# A nanobody against a DUF3253 domain, replacement by replacement

Let us begin with a glutamate. It sat on a helix of our target, a DUF3253 domain-containing protein from Alphaproteobacteria, and a loop of the nanobody gathered around it with backbone hydrogen bonds. Every structure here was predicted, and every verdict on binding was computed from those structures rather than measured.

Here was the target: MVSEEDARRRQKASLDELILELTEERGADKTVCPSEVARAKRKENWQQLMGEIRVRAVKLADAGQIAIYRKGKPVDPHDFKGVYRLGLPDTE

And here was the starting nanobody: DVQLVESGGGLVQPGGSLRLSCAASGFTFSKYAMSWFRQAPGKEREFIGAIGSTLNTPYYAVSEKGRFTISRDNSKNTLYLQMNSLRPEDTAVYYCAAVDVPPTSSRGSRLYYWGQGTLVTVSS

Predicted starting complex, target first:
């Protein structure tokens, strides 16, 4: 959880910045649900962001800044379906 | 070589306050998220909170209930943990950790780089 002031700063941040910040702070061996990114960006109607978050996540994964995970394992950002999570890239 | 050195631990009475510091070297501190953990005797290491490198917004485990404040000073390569309203159950070794810093070895995979820890004892 974050302070009220920091929550407002997060609401003003881009989706890219939020994805990067949340995956970094969740830390090694843990992942972030995309809905956490959406809820950090928008208090209401956050579900409407889920499509855009996926688009941004793929671009960040292509840049090597994050990885997309399903069931605890990294997946091809361009060839996956269903529930996914966001995390730091595996260094191996 | 990456090094993290915690300091500021000690003995404190219940209700007291302590400020822990974590001095970092061997990497570009401002580019990496930093975290605090603790480990009480006989328990698993417990996440306290983290502070990111992109927005520098601290994030806390729910169990801390606003008693702890994480901050960083990138000009001093130092991470801080301010602990207030301390209770005997806060007694633990407190560790700082850096996330995903370049390893000094060829080990792969995502890693925390851990400090040595500083002991905090809250005792009646």
């Amino acid at each position: 959880m974050v302070s009220e002031e920091d929550a407002r700063r997060r609401q003003k941040a881009s989706l890219d910045e939020l994805i990067l910040e949340l995956t970094e702070e969740r830390g090694a061996d843990k992942t972030v649900c995309p809905s956490e990114v959406a809820r950090a960006k928008r208090k209401e109607n956050w579900q409407q962001l889920m499509g855009e978050i996926r688009v941004r996540a793929v671009k960040l994964a292509d840049a090597g800044q994050i990885a997309i995970y399903r069931k605890g394992k990294p997946v091809d950002p361009h060839d996956f379906k269903g529930v996914y999570r966001l995390g730091l890239p595996d260094t191996e | 070589d990456v090094q993290l050195v915690e300091s500021g631990g000690g003995l404190v009475q219940p209700g007291g306050s302590l400020r822990l510091s974590c001095a970092a070297s061997g990497f570009t501190f401002s580019k990496y998220a930093m975290s605090w953990f603790r480990q009480a005797p006989g328990k698993e290491r417990e996440f306290i909170g983290a502070i990111g490198s992109t927005l520098n917004t601290p994030y806390y485990a729910v169990s801390e209930k606003g008693r702890f404040t994480i901050s960083r000073d990138n000009s001093k390569n130092t991470l801080y943990l301010q602990m207030n309203s301390l209770r005997p159950e806060d007694t633990a070794v407190y560790y700082c950790a850096a996330v995903d810093v370049p390893p000094t070895s060829s080990r792969g995979s995502r890693l925390y780089y851990w400090g040595q820890g500083t002991l905090v004892t809250v005792s009646s």

Numbering runs sequentially along each chain and follows no antibody scheme. Our glutamate was Glu21, and the loop was CDR2, which also met the target's Arg9, Arg10, Glu24 and Glu25. CDR3 lay against target loops around Ala28 and Leu88. Each variant was compared with the reference, meaning the best design up to that point.

## N56S

The binder's Asn56, in CDR2, hydrogen-bonded through its backbone to the target's Glu21. When introduced into this binder, N56S severely impaired predicted binding. The variant had no reliable placement on the target. Serine offers the same backbone groups, so the asparagine side chain may have helped shape the loop.

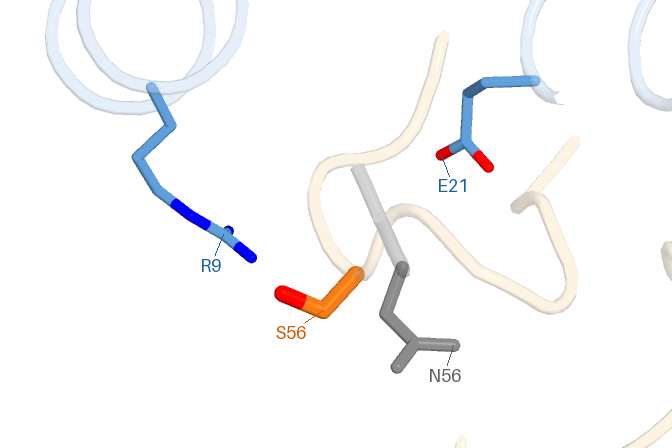
N56S overlaid on the reference pose, with the old side chain in gray, the new one in orange, and target residues Arg9 and Glu21 in blue. Only one of the repeated predictions is pictured each time, with dashes for its possible hydrogen bonds; the text goes by what most predictions agree on, which may be fewer bonds.

## G52K and L55N

In CDR2, Gly52 grazed the target's Glu21 and Glu24. Leu55 rested against the target's Ala13, Glu17 and Glu21, its backbone bonding to Arg9 and Glu21. Relative to the reference, G52K with L55N was predicted to bind far worse. No convincing complex emerged. Lysine may have crowded the helix, or asparagine may have given up useful nonpolar packing; the pair could not tell us which.

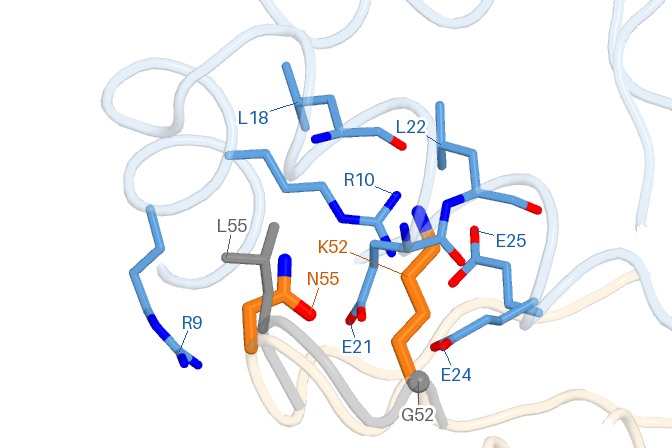
G52K and L55N on the reference pose, near target residues including Arg9, Glu21 and Glu24.

## P58T and S109R

Pro58 in CDR2 only brushed the target's Met1, Val2 and Asp6, as Ser109 in CDR3 did Asp90 and Thr91. The variant with P58T and S109R showed greatly improved predicted binding and became the reference.

Thr58 now bonded to the target's Asp6 through its side chain, and to Asp6 and Arg10 through its backbone. Arg109 merely skimmed the target's Pro89 and Asp90. The binder's Ser53, Asn56 and Thr57 gained hydrogen bonds to Glu21, Arg9 and Glu25 respectively, while its Tyr60 lost a backbone bond to Met1. Threonine supplies a hydroxyl and a backbone NH that proline lacks, which could explain the gain, but neither replacement was tested alone.

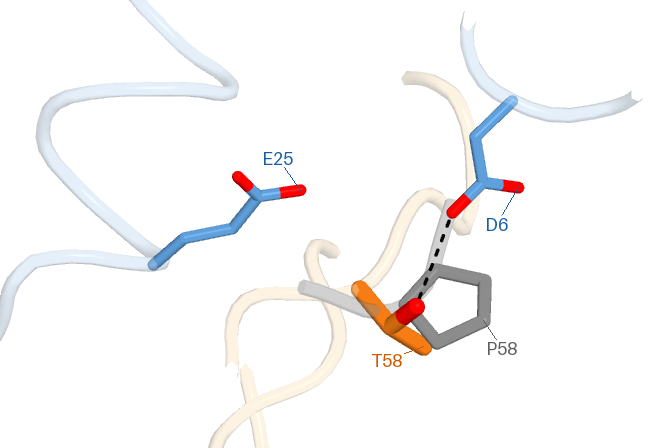
P58T with the target's Asp6 and Glu25.

## L55V and G108T

The binder's Leu55 now lay against Ala13 and Glu21, with a backbone bond to the latter, and Gly108 in CDR3 just reached the target's Asp90. With L55V and G108T, computed binding trailed far behind that of the reference. The nanobody's position became uncertain. Perhaps the shorter valine fitted the helix poorly, or threonine restricted a turn that needed glycine.

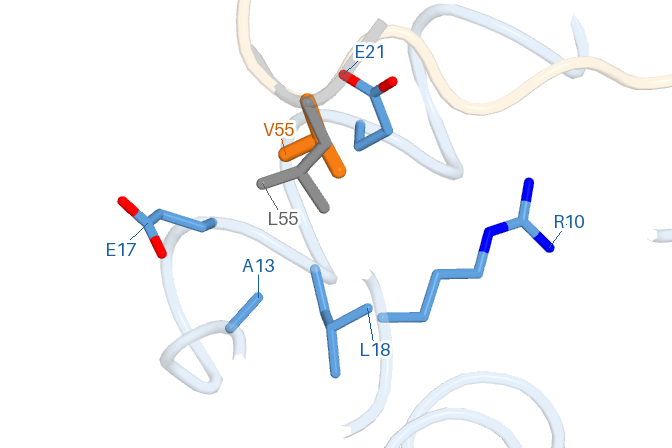
L55V on the reference pose, near target residues including Ala13, Glu17 and Glu21.

## V101P

Val101 in CDR3 had no lasting contact with the target. Once V101P was introduced, what we saw was tighter predicted binding, and this replacement was carried forward too.

Proline made no lasting contact either, but other residues shifted. The binder's Thr54 gained a hydrogen bond to Glu24, its Val99 settled against Ala28, and its Ser106 backbone bonded to Thr91, while its Arg110 let go of Ala28. Proline restricts the backbone, so it may have favored a CDR3 shape that suited the target.

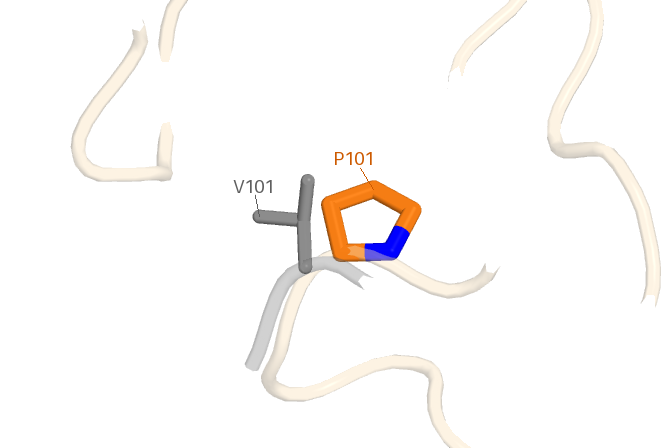
V101P, with no target residue near enough to be drawn.

## S53W and G108E

Ser53 in CDR2 held the target's Glu24 through both hydroxyl and backbone, and the binder's Gly108 now made backbone hydrogen bonds with Thr91. Introduced together, S53W and G108E were a major setback for predicted binding. No dependable arrangement was found. Tryptophan swapped a small hydroxyl for a bulky ring, and glutamate brought negative charge near the target's acidic tail, so either could have been responsible.

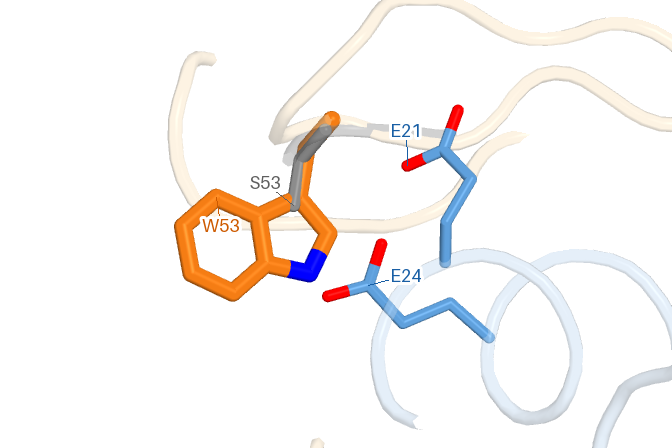
S53W on the reference pose, beside the target's Glu21 and Glu24.

## L55R

The binder's Leu55 nestled against the target's Ala13, Glu17 and Glu21, with backbone bonds to Arg9 and Glu21. On its own, L55R sharply impaired modelled binding. The complex could not be placed with confidence. Arginine might look attractive beside glutamates, but this spot seemed to prefer a nonpolar side chain against the alanine and the glutamates' carbon stems.

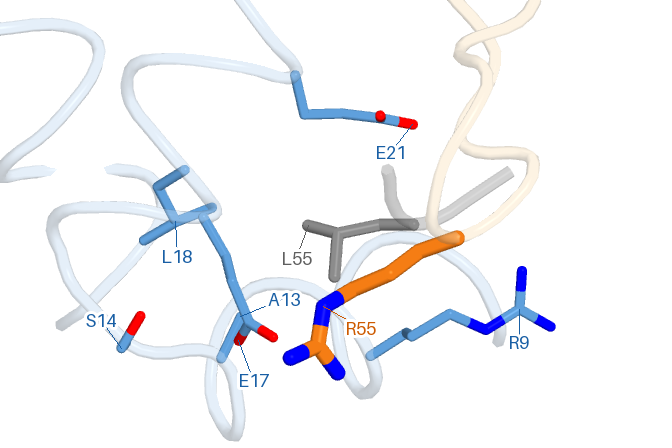
L55R on the reference pose, among target residues including Ala13, Glu17 and Glu21.

## P103F

Pro103, in CDR3, made no persistent contact with the target. Relative to the reference, P103F was expected to bind far worse. It yielded no trustworthy pose, and direct contacts did not explain the loss. Possibly this proline maintained the shape of the loop.

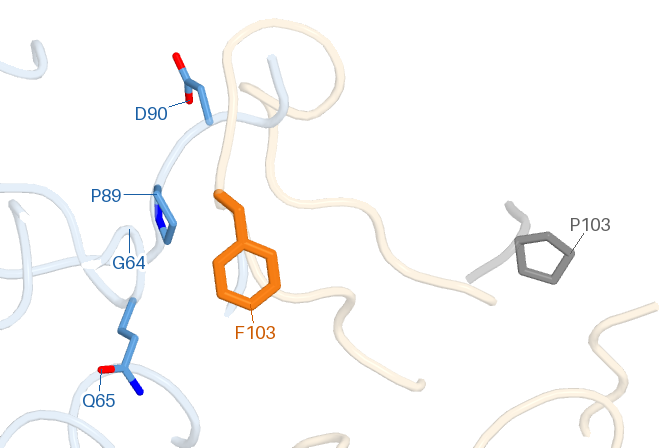
P103F on the reference pose, with the target's Gly64, Gln65, Pro89 and Asp90.

## T57V

Thr57 in CDR2 leaned on the target's Asp6 and Arg10. Its hydroxyl bonded to Arg10, Glu21 and Glu25, and its backbone to Glu21. The T57V variant showed greatly reduced binding in the prediction.

Valine kept the backbone bond and lay against Asp6, Arg9, Arg10 and Glu21, but the side-chain hydrogen bonds were gone. Notice that valine is nearly threonine's shape, with a methyl where the hydroxyl was. Filling the space was apparently not enough among these charged groups.

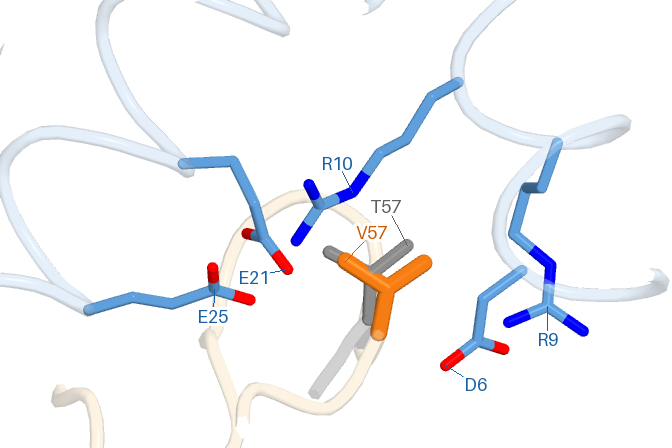
T57V among the target's Asp6, Arg9, Arg10, Glu21 and Glu25.

## Y112F

Tyr112 in CDR3 covered the target's Gly27 and Ala28 and hydrogen-bonded to the Ala28 backbone. Predicted binding by the Y112F variant fell far short of the reference. No well-defined complex remained. Phenylalanine keeps the ring and lacks only the hydroxyl, which suggested that this hydrogen bond helped anchor CDR3.

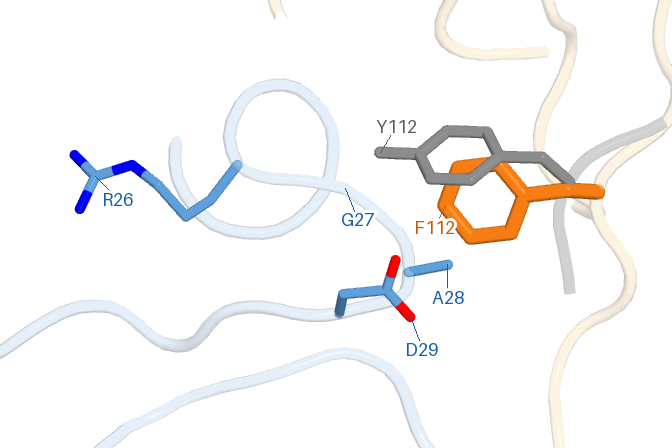
Y112F on the reference pose, beside the target's Arg26, Gly27, Ala28 and Asp29.

## G52A

Back in CDR2, Gly52 lightly touched the target's Glu21, Glu24 and Glu25. With G52A, what we saw was much looser predicted binding. The nanobody found no clear seat. There may have been no room for even a methyl, or the loop may have needed glycine's backbone freedom. Either reading also fitted the earlier variant with lysine here.

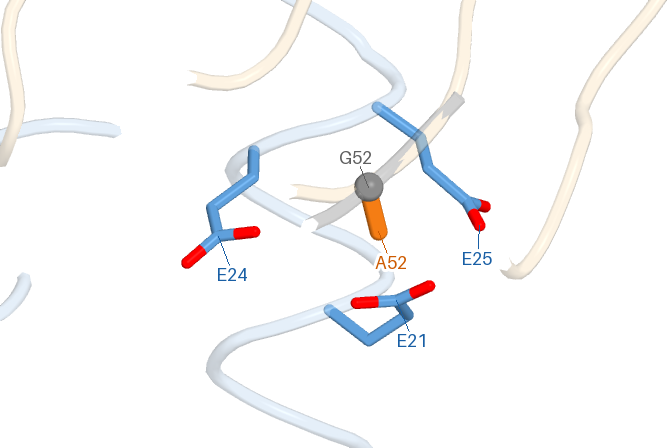
G52A on the reference pose, facing the target's Glu21, Glu24 and Glu25.

## Y59P and R110S

Tyr59 in CDR2 lay along the target's Glu25 and Arg26 and hydrogen-bonded to Arg26. Arg110 in CDR3 bonded to the backbone of the target's Pro89 and rested on Thr91. Together, Y59P and R110S were a severe setback for computed binding. The pose was left unresolved. Both replacements removed long contacting side chains, and proline might also have distorted the backbone, so the blame could not be divided.

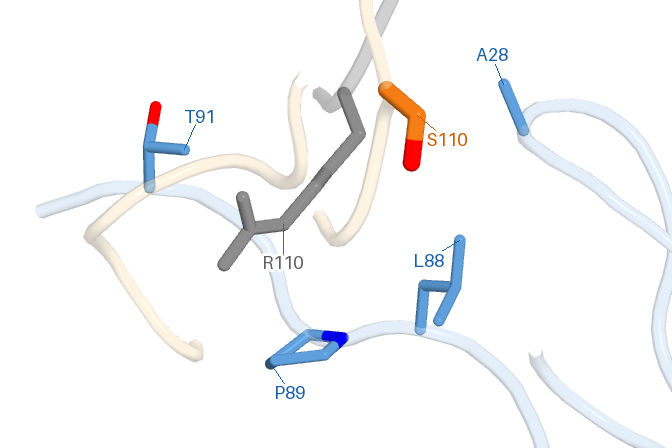
R110S on the reference pose, with the target's Ala28, Leu88, Pro89 and Thr91.

## R107H

Arg107 in CDR3 made only glancing contact with the target's Thr91 and Glu92. When introduced into this binder, R107H had essentially no effect on predicted binding, and the reference kept its arginine. Histidine just brushed Thr91, so probably neither side chain contributed much.

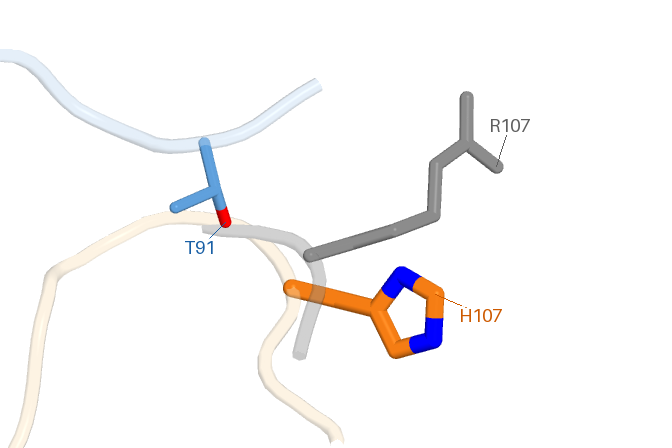
R107H beside the target's Thr91.

## S53H and L55Y

The binder's Ser53 bonded to Glu24, while its Leu55 sat against Ala13, Glu17 and Glu21, with backbone bonds to Arg9 and Glu21. Relative to the reference, S53H with L55Y was predicted to bind much more weakly.

The nanobody took a different pose, with His53 packing against and bonding to the target's Asp79, and Tyr55 against Asp79, Phe80 and Lys81. The larger rings may not have fitted the original site. As you can see, fresh contacts need not mean a better design.

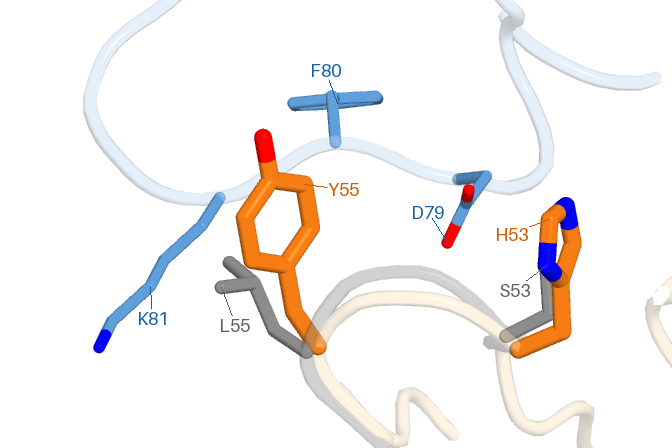
S53H and L55Y with the target's Asp79, Phe80 and Lys81, the reference binder laid onto the variant's pose.

## N56H and R110N

The backbone of the binder's Asn56 bonded to Arg9 and Glu21, and its Arg110 reached the target's Pro89 backbone and Thr91. The variant with N56H and R110N showed sharply reduced modelled binding. It had no credible placement. Losing Asn56 could have sufficed, judging by N56S, though the shorter side chain at position 110 may also have fallen short of Pro89.

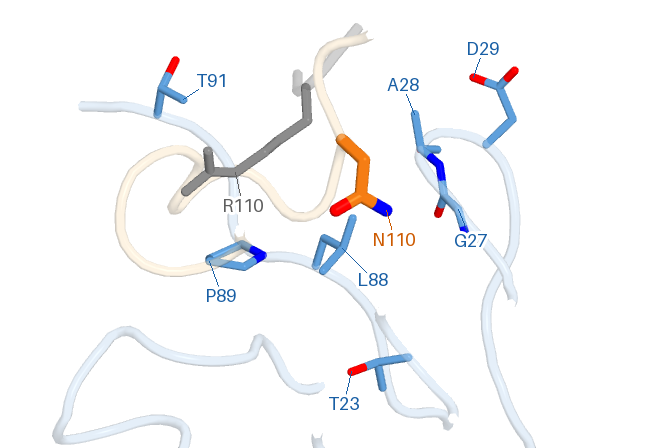
R110N on the reference pose, near target residues including Ala28, Pro89 and Thr91.

## T57S and L111K

Recall that the binder's Thr57 packed against Asp6 and Arg10 and bonded to Arg10, Glu21 and Glu25. Leu111 in CDR3 scarcely met the target's Ala28. With T57S and L111K, predicted binding lagged far behind the reference.

Ser57 kept the hydrogen bonds but lost the packing against Arg10, and Lys111 had no stable contact. Elsewhere, the binder's Arg45 gained a salt bridge to Asp29, its Leu55 met Arg10, and its Tyr60 regained the bond to Met1. However, its Thr54 and Thr58 lost bonds to Glu24 and Arg10 respectively, and its Val99 left Ala28. Threonine's methyl may have mattered alongside its hydroxyl, or lysine may have unsettled CDR3.

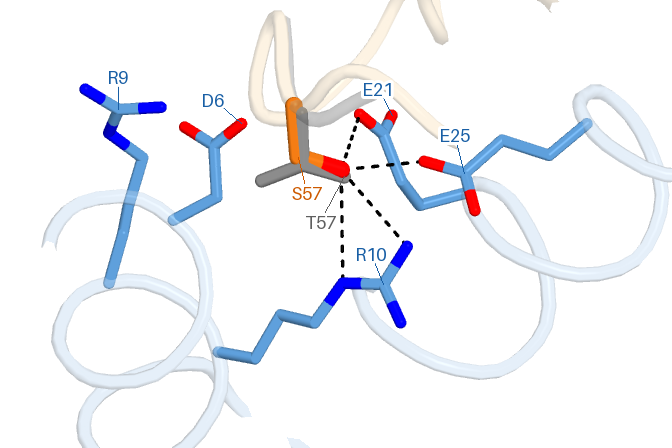
T57S among the target's Asp6, Arg9, Arg10, Glu21 and Glu25.

## G108P

The binder's Gly108 used its backbone to hydrogen-bond with the target's Thr91. When G108P went in, we saw far looser computed binding. No pose could be trusted. Proline removes the backbone NH and forbids many of glycine's angles, so it probably disrupted that pairing. A need for glycine would also fit the paired variants with threonine or glutamate here.

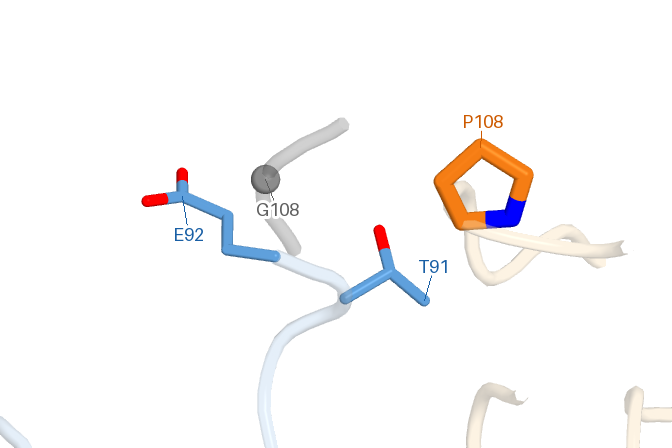
G108P on the reference pose, beside the target's Thr91 and Glu92.

## Y59L

The binder's Tyr59 rested on the target's Glu25 and Arg26, with a hydrogen bond to the latter. Introduced alone, Y59L was a large setback for predicted binding. The nanobody moved to another pose, where Leu59 met the target's Arg54, Val55 and Val58. Leucine, like proline earlier, lacked the aromatic ring and hydroxyl that presumably suited the original site.

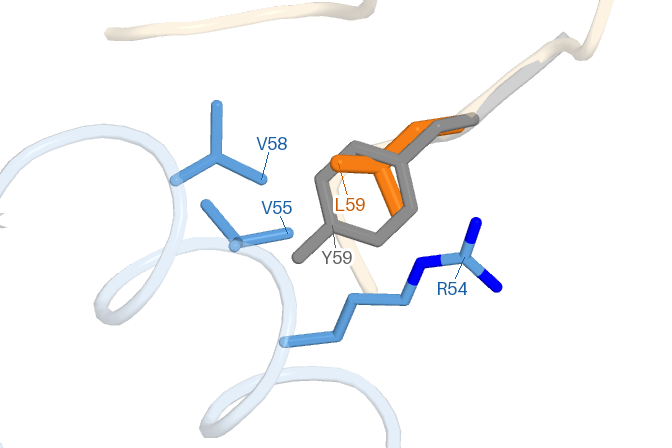
Y59L with the target's Arg54, Val55 and Val58, the reference binder laid onto the variant's pose.

## P58T, V101P and S109R together

The best design overall carried P58T, V101P and S109R. Its predicted binding was far better than that of the start, and its interface was modelled with confidence. In that complex, the binder's Arg109 formed a salt bridge with the target's Asp29.

Here was its sequence: DVQLVESGGGLVQPGGSLRLSCAASGFTFSKYAMSWFRQAPGKEREFIGAIGSTLNTTYYAVSEKGRFTISRDNSKNTLYLQMNSLRPEDTAVYYCAAVDPPPTSSRGRRLYYWGQGTLVTVSS

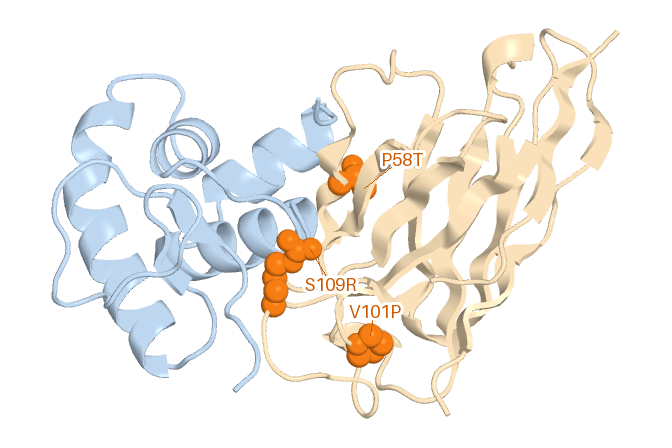
The whole complex, with the target in pale blue, the binder in pale orange, and the side chains from P58T, V101P and S109R as orange spheres.

So what did this target want? Around its Glu21, the predictions favored a closely fitted CDR2: glycine at 52, a small hydroxyl at 53 for Glu24, leucine at 55 against Ala13, and asparagine at 56. They favored threonines at 54, 57 and 58 to bond with the charged helical surface, and tyrosine at 59 along Glu25 and Arg26. The case for binder positions 53 and 58 rested on contacts and paired replacements, and that for 54 on contacts alone.

In CDR3, they favored prolines at 101 and 103, probably for loop shape, glycine at 108 beside the target's Thr91, and the Tyr112 hydroxyl for the Ala28 backbone. Val99, Arg109 and Arg110 added contacts whose separate worth was untested, while position 107 tolerated histidine.

The predictions argued against adding bulk to the CDR2 turn, removing bonded hydroxyls, replacing the glycines at the interface, or trading the packed leucine for a positive charge merely because glutamates lay nearby.